User: What surface does this antibody Fv cover on small ribosomal subunit protein uS11 from Prochlorococcus marinus?

Target: MAKPTKKTGSKKTKRNVPNGVAHIQSTFNNTIVSIADTAGEVIAWSSAGASGFKGARKGTPFAAQTAAEAAARRALEQGMRQIEVLVRGPGSGRETAIRALQVAGLEITLIRDVTPLPHNGCRRPKRRRV

Starting Fv: VH: EVQLQQSGAELVRPGASVKLSCTASGFTFTSYFMHWVKQRPEQGLEWIGRIYPKVGLTRYAPKFQDKATITADTSSNTAYLQLSSLTSEDTAVYYCTRELRFGFLIFDYWGQGTTLTVSS VL: DIQMTQTTSSLSASLGDRVTISCRASQDIKNYLNWYQQKPDGTVKLLIYYTDNLQSGVPSRFSGSGSGTDYSLTISNLEQEDIATYFCQQDESLLLTFGGGTKVEIK

Predicted complex (target, then binder):
């Protein structure tokens, strides 16, 4: 195992990336939140798996909130303040995740639902040229 | 054991400033938002604002935007509330409290409170 | 601003009584509602968070319920140590607000 190939520990002083994009992927049982800078580099990723509160048995909303807040904390620590939010999927945690990003202190400038169209298998191929 | 130890009671004159302190122990101070809450008998509890000590990020209730300044010293695990241009309306008990988890506006530990009296 | 109202500012009850404290929000707060106990000496403790989750170390005689704009804290079997003022608090938004408090006394 080699020594660190590059020293990078001092990059906290270069947090001048105030804008980013949050991606929320939501299903019935899981919410995944990632936050990227404007160059597309993912700076934080979290999912709403086993992130419940101690003693909370009804923690599905808290799990989604925990995932969003973990990502938001990382983004705020790197100087991010404004985000656009892209949401995907029908899950119940997407609204909770959006709220959690706002409550953590990120300003949401745009929310867009990018859920793919359902595919029924029997549909005719769509023309894409228009 | 999580503890929030607040500074002692203050008696100050109108127009002055005061700085109240809240020293944390038993947890990683830089990992939690720290909040300040004002309590008056007639007005109940009012949220003043918060700080994330790791980066110094603050947020204030609009009512306190020009009255309060929240700071933190991560080397001493201490959050501060400075109140300026004091009036009789600032006479209250001031609590510091922490969030249960980062970004959950649920306050699981509270300081003992600091009584501020503004009197001429 | 979301206004939180506890219509009853003070109530008296006997030891062993079931006591219910009401809290109403000026708009839907989506179960983002917490309850605190303030003892006469000023000590504040979290009792219930997110409507009905009991904080660790809080006696099971405390419970919460509600939805939308109407929420309640219930003490199923009032004890001497439950003499306190109880506050609800919404956290649906970062501009969080508290109810005015309900003081519980023993008859």
């Amino acid at each position: 195992m080699a020594k660190p190939t590059k020293k990078t520990g001092s990059k906290k002083t270069k947090r001048n990336v105030p804008n980013g994009v949050a991606h929320i992927q939501s299903t019935f049982n899981n919410t995944i939140v990632s936050i990227a800078d404007t160059a597309g580099e993912v700076i934080a990723w979290s999912s709403a798996g086993a992130s419940g509160f101690k003693g909370a048995r009804k923690g599905t909303p808290f799990a989604a909130q925990t995932a969003a807040e973990a990502a938001a904390r990382r983004a705020l620590e790197q100087g991010m303040r404004q985000i656009e939010v892209l949401v995907r999927g029908p899950g119940s945690g997407r609204e909770t995740a959006i709220r959690a990003l706002q409550v953590a202190g990120l300003e949401i400038t745009l929310i867009r639902d990018v859920t793919p169209l359902p595919h029924n298998g029997c549909r005719r191929p769509k023309r894409r040229r228009v | 054991e999580v503890q929030l130890q607040q500074s002692g009671a203050e008696l100050v004159r109108p127009g002055a400033s005061v700085k109240l302190s809240c020293t944390a122990s038993g947890f990683t101070f830089t990992s939690y938002f720290m909040h300040w809450v004002k309590q008056r008998p007639e007005q109940g509890l009012e949220w003043i604002g918060r700080i994330y000590p790791k980066v110094g990020l603050t947020r204030y209730a609009p009512k306190f935007q020009d009255k309060a300044t929240i700071t933190a010293d991560t080397s001493s695990n201490t959050a501060y509330l400075q109140l300026s241009s004091l009036t009789s309306e600032d006479t209250a008990v001031y609590y510091c409290t922490r969030e249960l988890r980062f970004g959950f506006l649920i306050f699981d530990y509270w300081g003992q409170g600091t009584t501020l009296t503004v009197s001429s | 601003d979301i206004q939180m109202t506890q219509t009853t500012s003070s109530l008296s009850a006997s030891l062993g009584d079931r006591v219910t404290i009401s809290c109403r929000a000026s708009q839907d707060i989506k179960n983002y509602l917490n309850w605190y106990q303030q003892k006469p000496d000023g000590t504040v403790k979290l009792l219930i968070y997110y409507t009905d989750n009991l904080q660790s170390g809080v006696p099971s005689r405390f419970s919460g319920s509600g939805s939308g704009t109407d929420y309640s804290l219930t003490i199923s079997n009032l004890e001497q140590e439950d003499i306190a003022t109880y506050f609800c608090q919404q956290d649906e938004s970062l501009l969080l607000t508290f109810g005015g408090g309900t003081k519980v006394e023993i008859k």

Advisor: It covers a mostly helical patch that mixes hydrophobic residues (Phe53, Phe62, Leu76, Val103, Ala104) with charged ones (Glu69, Arg73, Glu77, Arg99). Target residues carry no prefix, while H: and L: mark the heavy and light chains, each numbered sequentially. All structures and binding effects here are model predictions, so experiments might disagree.

User: What does H:L105Y do?

Advisor: H:Leu105, in CDR-H3, rests against Val103. Predicted affinity falls sharply with tyrosine, so the starting design remains the current lead. The candidate has no reliable pose; perhaps the larger, more polar ring fits this hydrophobic spot poorly.

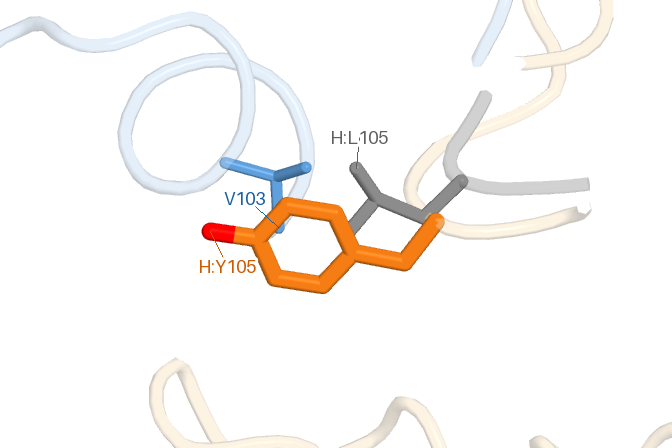
H:L105Y beside Val103, with the old side chain gray, the new one orange and the target blue. The close-ups each come from a single predicted structure, whose polar contacts are dashed; only those that persist from model to model count as bonds in the text.

User: And H:G103S + L:E92W?

Advisor: H:Gly103 grazes Gln65 and Val103, and the L:Glu92 backbone hydrogen-bonds to Arg99. The pair is computed to be unfavorable and is dropped. Its placement is uncertain. Lost glycine flexibility or tryptophan's bulk could be responsible.

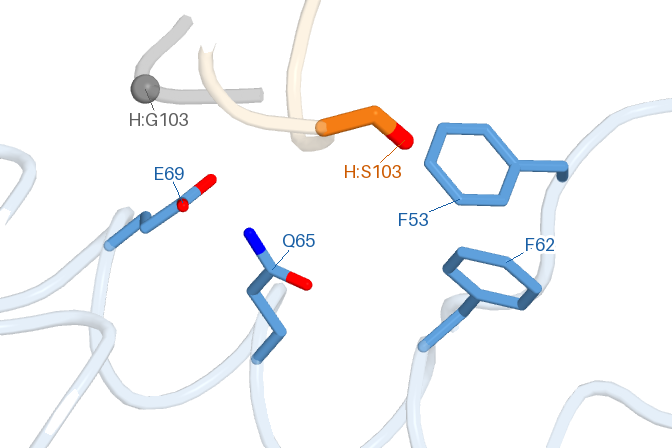
H:G103S overlaid on the earlier pose, near Phe53, Phe62, Gln65 and Glu69.

User: How about L:Y49W?

Advisor: The framework residue L:Tyr49 lies against Phe53. Tryptophan is expected to enhance affinity and joins the current lead. It contacts Ala56 and Phe62 instead, possibly through its broader ring. Elsewhere, H:Phe102 gains contact with Ala104, while H:Arg50 loses its hydrogen bond to that residue's backbone.

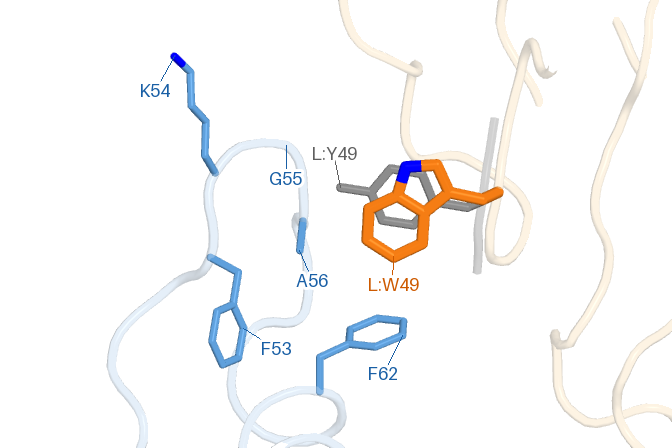
L:Y49W with Phe53, Ala56 and Phe62.

User: What happens with H:F102M?

Advisor: H:Phe102 sits against Glu69, Arg73 and Ala104. Methionine comes out far behind in the prediction. No dependable pose emerges, suggesting that a flexible chain cannot replace the flat ring here.

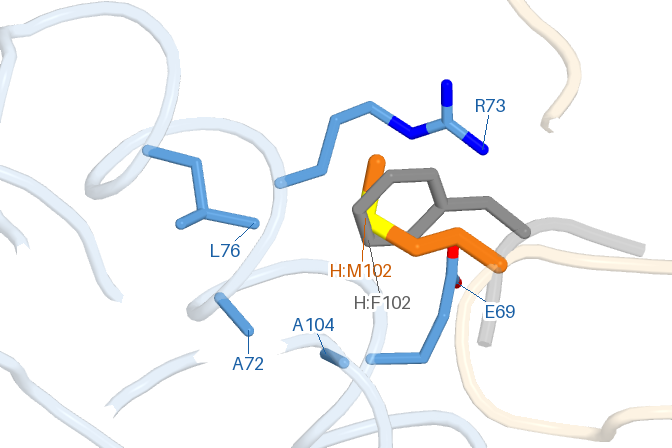
H:F102M among Glu69, Arg73, Leu76 and Ala104.

User: What about L:Y32E + L:Y50W?

Advisor: L:Tyr32 leans on Arg99, and L:Tyr50 on Phe62. Together the mutations are expected to reduce affinity greatly, and the binding geometry is unresolved. Glutamate could in principle pair with arginine, but losing one ring or enlarging the other may cost more.

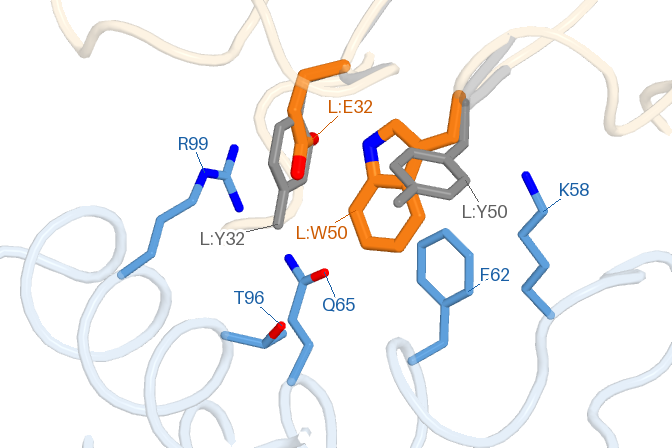
L:Y32E + L:Y50W overlaid on the earlier pose, near Phe62 and Arg99.

User: And H:V55S?

Advisor: H:Val55, in CDR-H2, touches Glu77. Predicted affinity falls steeply. Serine only brushes Thr13 and Arg81, although L:Trp49 picks up Phe53. Valine's methyl groups probably provide packing against Glu77 that a small polar residue cannot.

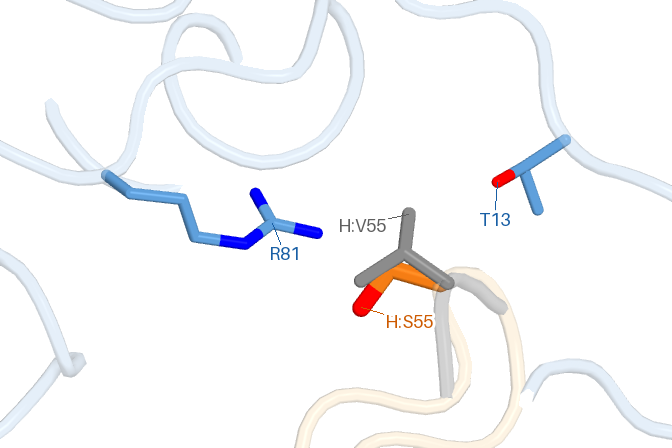
H:V55S near Thr13 and Arg81, with the old binder overlaid on the new pose.

User: How does H:R50Y fare?

Advisor: H:Arg50 hydrogen-bonds to the Val103 backbone. The swap is computed to be strongly unfavorable, with no trustworthy pose. Tyrosine probably cannot reach that carbonyl as the long, flexible arginine does.

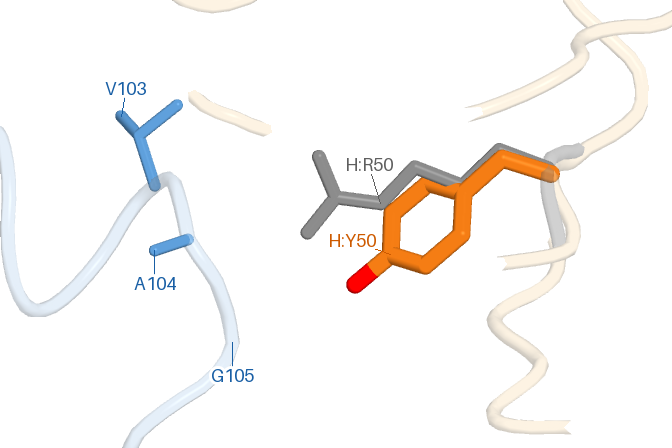
H:R50Y overlaid on the earlier pose, beside Val103, Ala104 and Gly105.

User: What does H:L57V do?

Advisor: H:Leu57, in CDR-H2, meets Leu76. Valine comes out ahead in the prediction and is carried forward with L:Y49W. It still meets Leu76, so the contacts don't explain the gain.

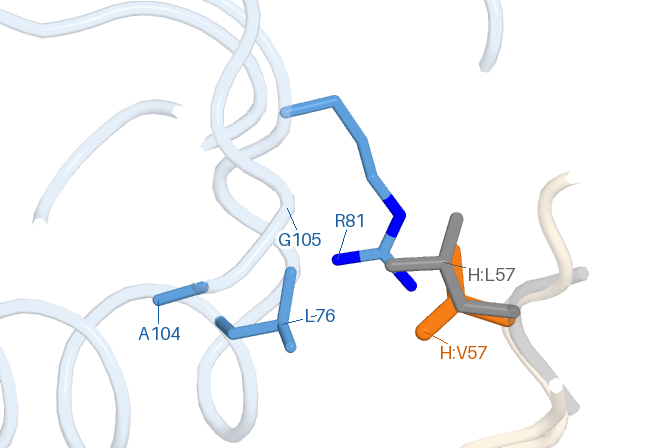
H:L57V with Leu76 and Arg81.

User: And H:F102D + H:F104L?

Advisor: H:Phe102 contacts Glu69, Arg73 and Ala104, while H:Phe104 contacts Phe53, Gln65 and Glu69. Predicted affinity falls a long way. In a shifted pose, the aspartate touches Phe53 and the leucine keeps only Gln65. H:Tyr52 loses its packing with Glu77, and H:Val57 leaves Leu76. Like charges also approach each other: H:Glu99 nears Glu69, and H:Arg101 nears Arg73. Lost packing and repulsion plausibly both contribute.

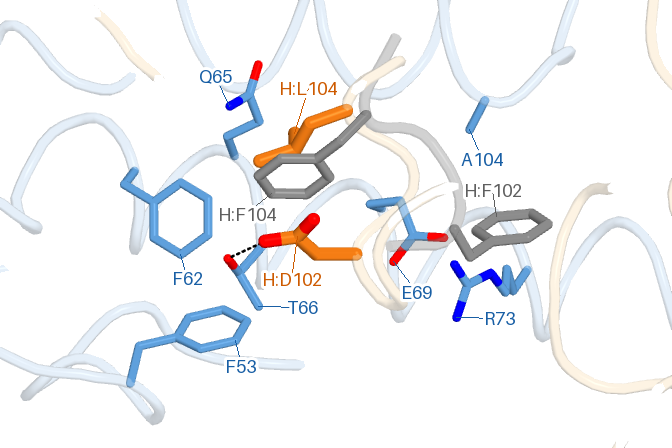
H:F102D + H:F104L with Phe53, Gln65, Glu69 and Arg73.

User: What about H:F33Y + H:E99Q?

Advisor: H:Phe33, in CDR-H1, skims Leu76 and Ala104, and H:Glu99 has no persistent target contact. Predicted affinity rises, and both mutations enter the current lead.

The pose shifts, with H:Tyr33 resting on Ala104 and hydrogen-bonding to its backbone, and H:Gln99 just reaching Val103. New hydrogen bonds link H:Tyr52 to Arg73, the H:Phe102 backbone to the Ala104 backbone, and the H:Gly103 backbone to Gln65, though H:Phe104 leaves Glu69. The added hydroxyl may help, as may removing a negative charge from a loop facing Glu69, but their effects cannot be separated.

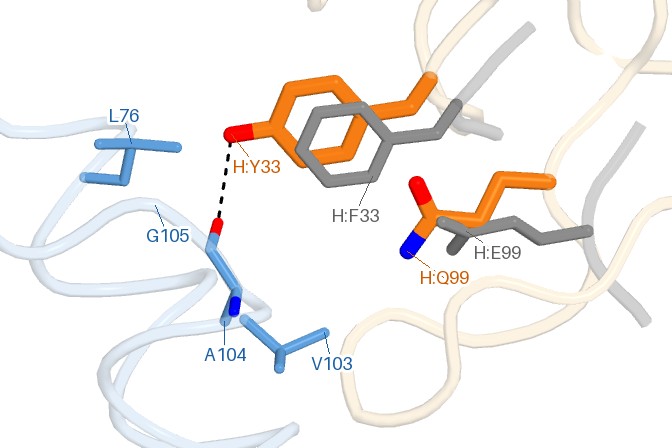
H:F33Y + H:E99Q with Leu76, Val103 and Ala104.

User: How does H:Q99F + H:R101T do?

Advisor: H:Gln99 lightly touches Val103, while H:Arg101 now hydrogen-bonds to Thr66 and forms a salt bridge with Glu69. This candidate lands well behind in the prediction and cannot be placed reliably. Threonine cannot make that salt bridge, and phenylalanine may crowd the loop.

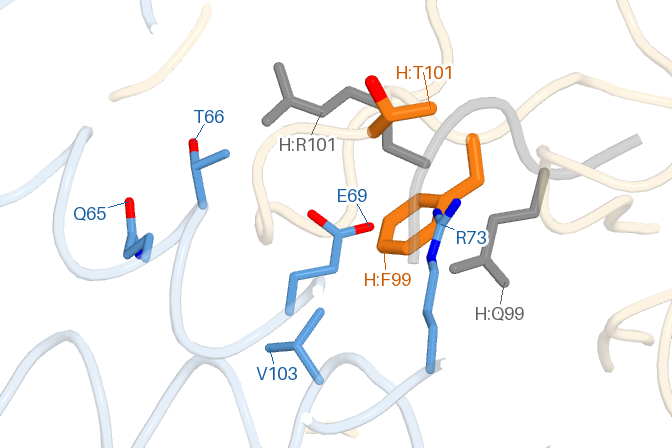
H:Q99F + H:R101T with Thr66, Glu69 and Val103.

User: And L:D91K?

Advisor: L:Asp91, in CDR-L3, holds Arg99 through a salt bridge and a backbone hydrogen bond. Lysine is expected to reduce affinity severely. No clear pose results, probably because an attractive charge pair becomes a repulsive one.

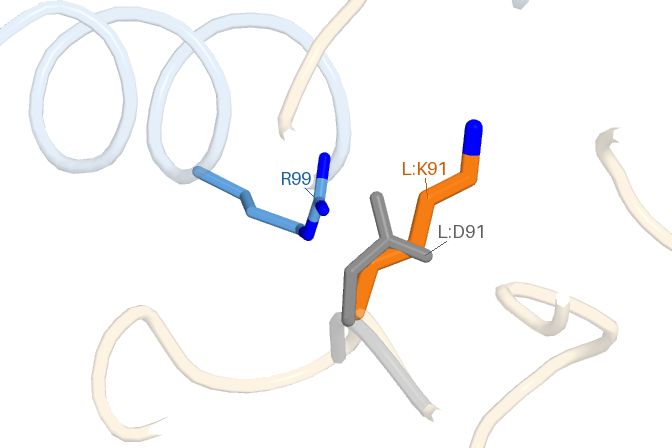
L:D91K overlaid on the earlier pose, beside Arg99.

User: What happens with H:F102V + L:Y50Q?

Advisor: H:Phe102 lies against Glu69, Arg73 and Ala104, sharing a backbone hydrogen bond with the last, and L:Tyr50 meets Phe62. The combination is computed to be highly unfavorable. As the pose moves, valine keeps touching Glu69 and Ala104 but loses Arg73, and its backbone bonds to Glu69 instead. Glutamine finds no lasting partner. H:Tyr52 and H:Val57 also lose packing at the Leu76 and Glu77 patch. Either lost ring, or both, may help hold the Fv in position.

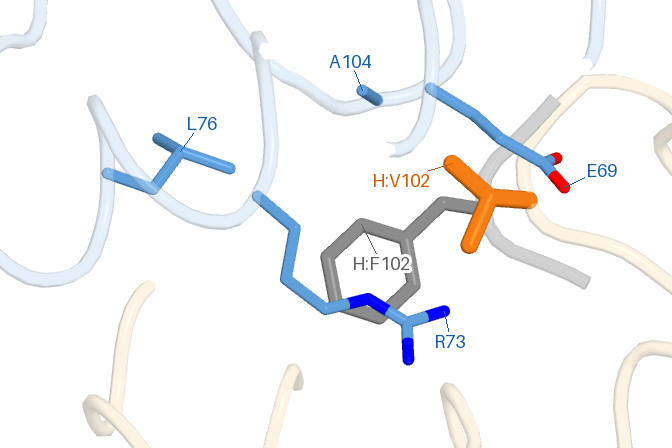
H:F102V with Glu69, Arg73, Leu76 and Ala104.

User: How about H:Y33N + L:N53P?

Advisor: H:Tyr33 touches Ala104 and bonds to its backbone, whereas L:Asn53 has no stable target contact. Predicted affinity falls markedly, and the pose is uncertain. Asparagine may be too short to reach Ala104, and proline could distort CDR-L2.

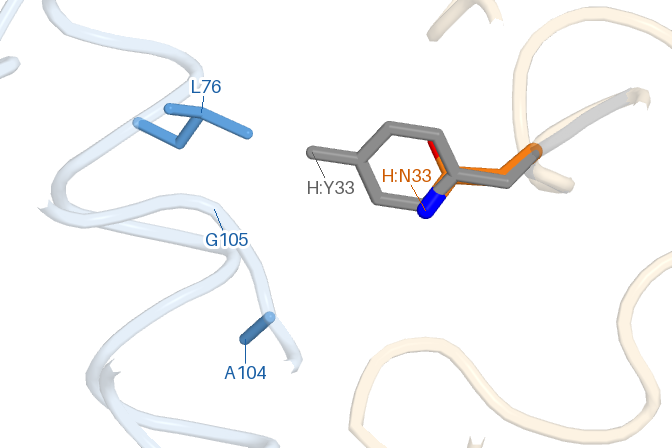
H:Y33N overlaid on the earlier pose, near Leu76, Ala104 and Gly105.

User: What does the reversion L:W49Y do?

Advisor: L:Trp49 rests on Phe62. Predicted affinity is essentially unchanged, so the current lead keeps tryptophan. Tyrosine makes no consistent contact, and H:Val57 loses Leu76, yet neither loss registers. Tryptophan's earlier advantage may have depended on the earlier pose.

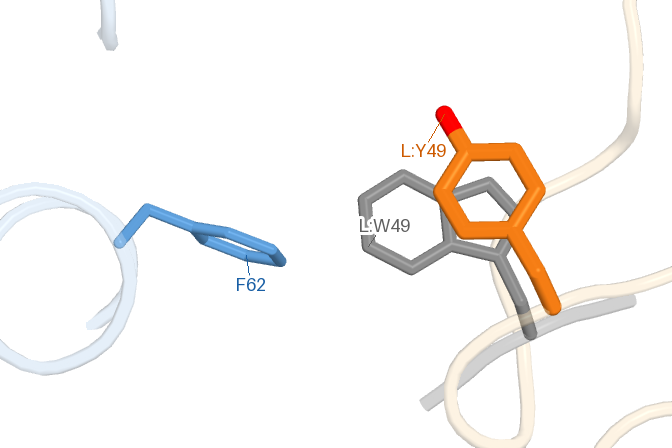
L:W49Y beside Phe62.

User: And L:L94M?

Advisor: L:Leu94 grazes Gln102 and Val103. The candidate comes out about level in the prediction and is not adopted. Methionine makes the same faint contacts, suggesting a peripheral position that accepts either side chain.

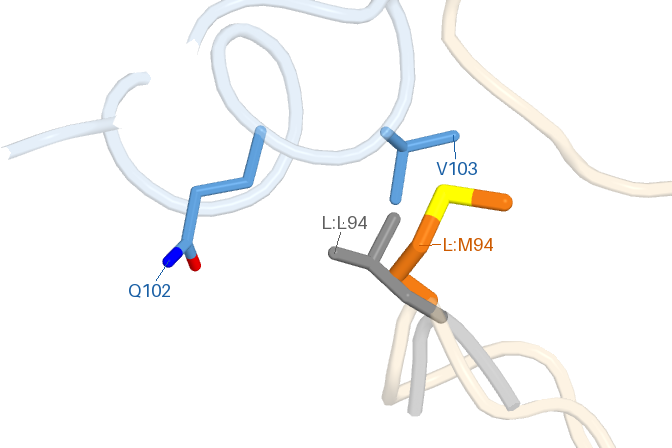
L:L94M near Gln102 and Val103.

User: Which design is best overall?

Advisor: The one carrying H:F33Y + H:L57V + H:E99Q + L:Y49W. It comes out far ahead of the start in the prediction, with moderate confidence in its modelled interface.

Final Fv: VH: EVQLQQSGAELVRPGASVKLSCTASGFTFTSYYMHWVKQRPEQGLEWIGRIYPKVGVTRYAPKFQDKATITADTSSNTAYLQLSSLTSEDTAVYYCTRQLRFGFLIFDYWGQGTTLTVSS VL: DIQMTQTTSSLSASLGDRVTISCRASQDIKNYLNWYQQKPDGTVKLLIWYTDNLQSGVPSRFSGSGSGTDYSLTISNLEQEDIATYFCQQDESLLLTFGGGTKVEIK

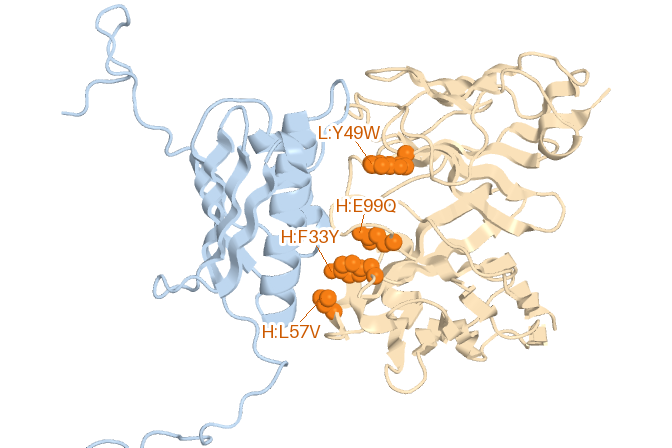
The final complex, with the target pale blue, the binder pale orange and the mutated side chains as orange spheres.

User: What does this target want from a binder?

Advisor: The predictions favor an aromatic and hydrophobic CDR-H3, with H:Phe102 against Glu69, Arg73 and Ala104, and H:Leu105 against Val103. Rings at H:Phe104 and L:Tyr50 cover Phe62, and L:Tyr32 covers Arg99, though these positions change only in paired mutations.

They also favor complementary charges: L:Asp91 for Arg99, H:Arg101 for Glu69 and, judging from contacts alone, H:Lys54 for Glu77. The backbone at Val103 and Ala104 suits hydrogen-bond donors with reach, namely H:Arg50 and H:Tyr33, the latter introduced alongside neutral H:Gln99. Compact nonpolar side chains, H:Val55 and H:Val57, suit the edge at Glu77 and Leu76.

L:Trp49 and L:Leu94 tolerate a similar side chain in the final design. The predictions argue against replacing H:Phe102 with a nonaromatic residue, putting tyrosine in place of H:Leu105 or H:Arg50, trading H:Val55 for serine, or facing Arg99 with a positive charge.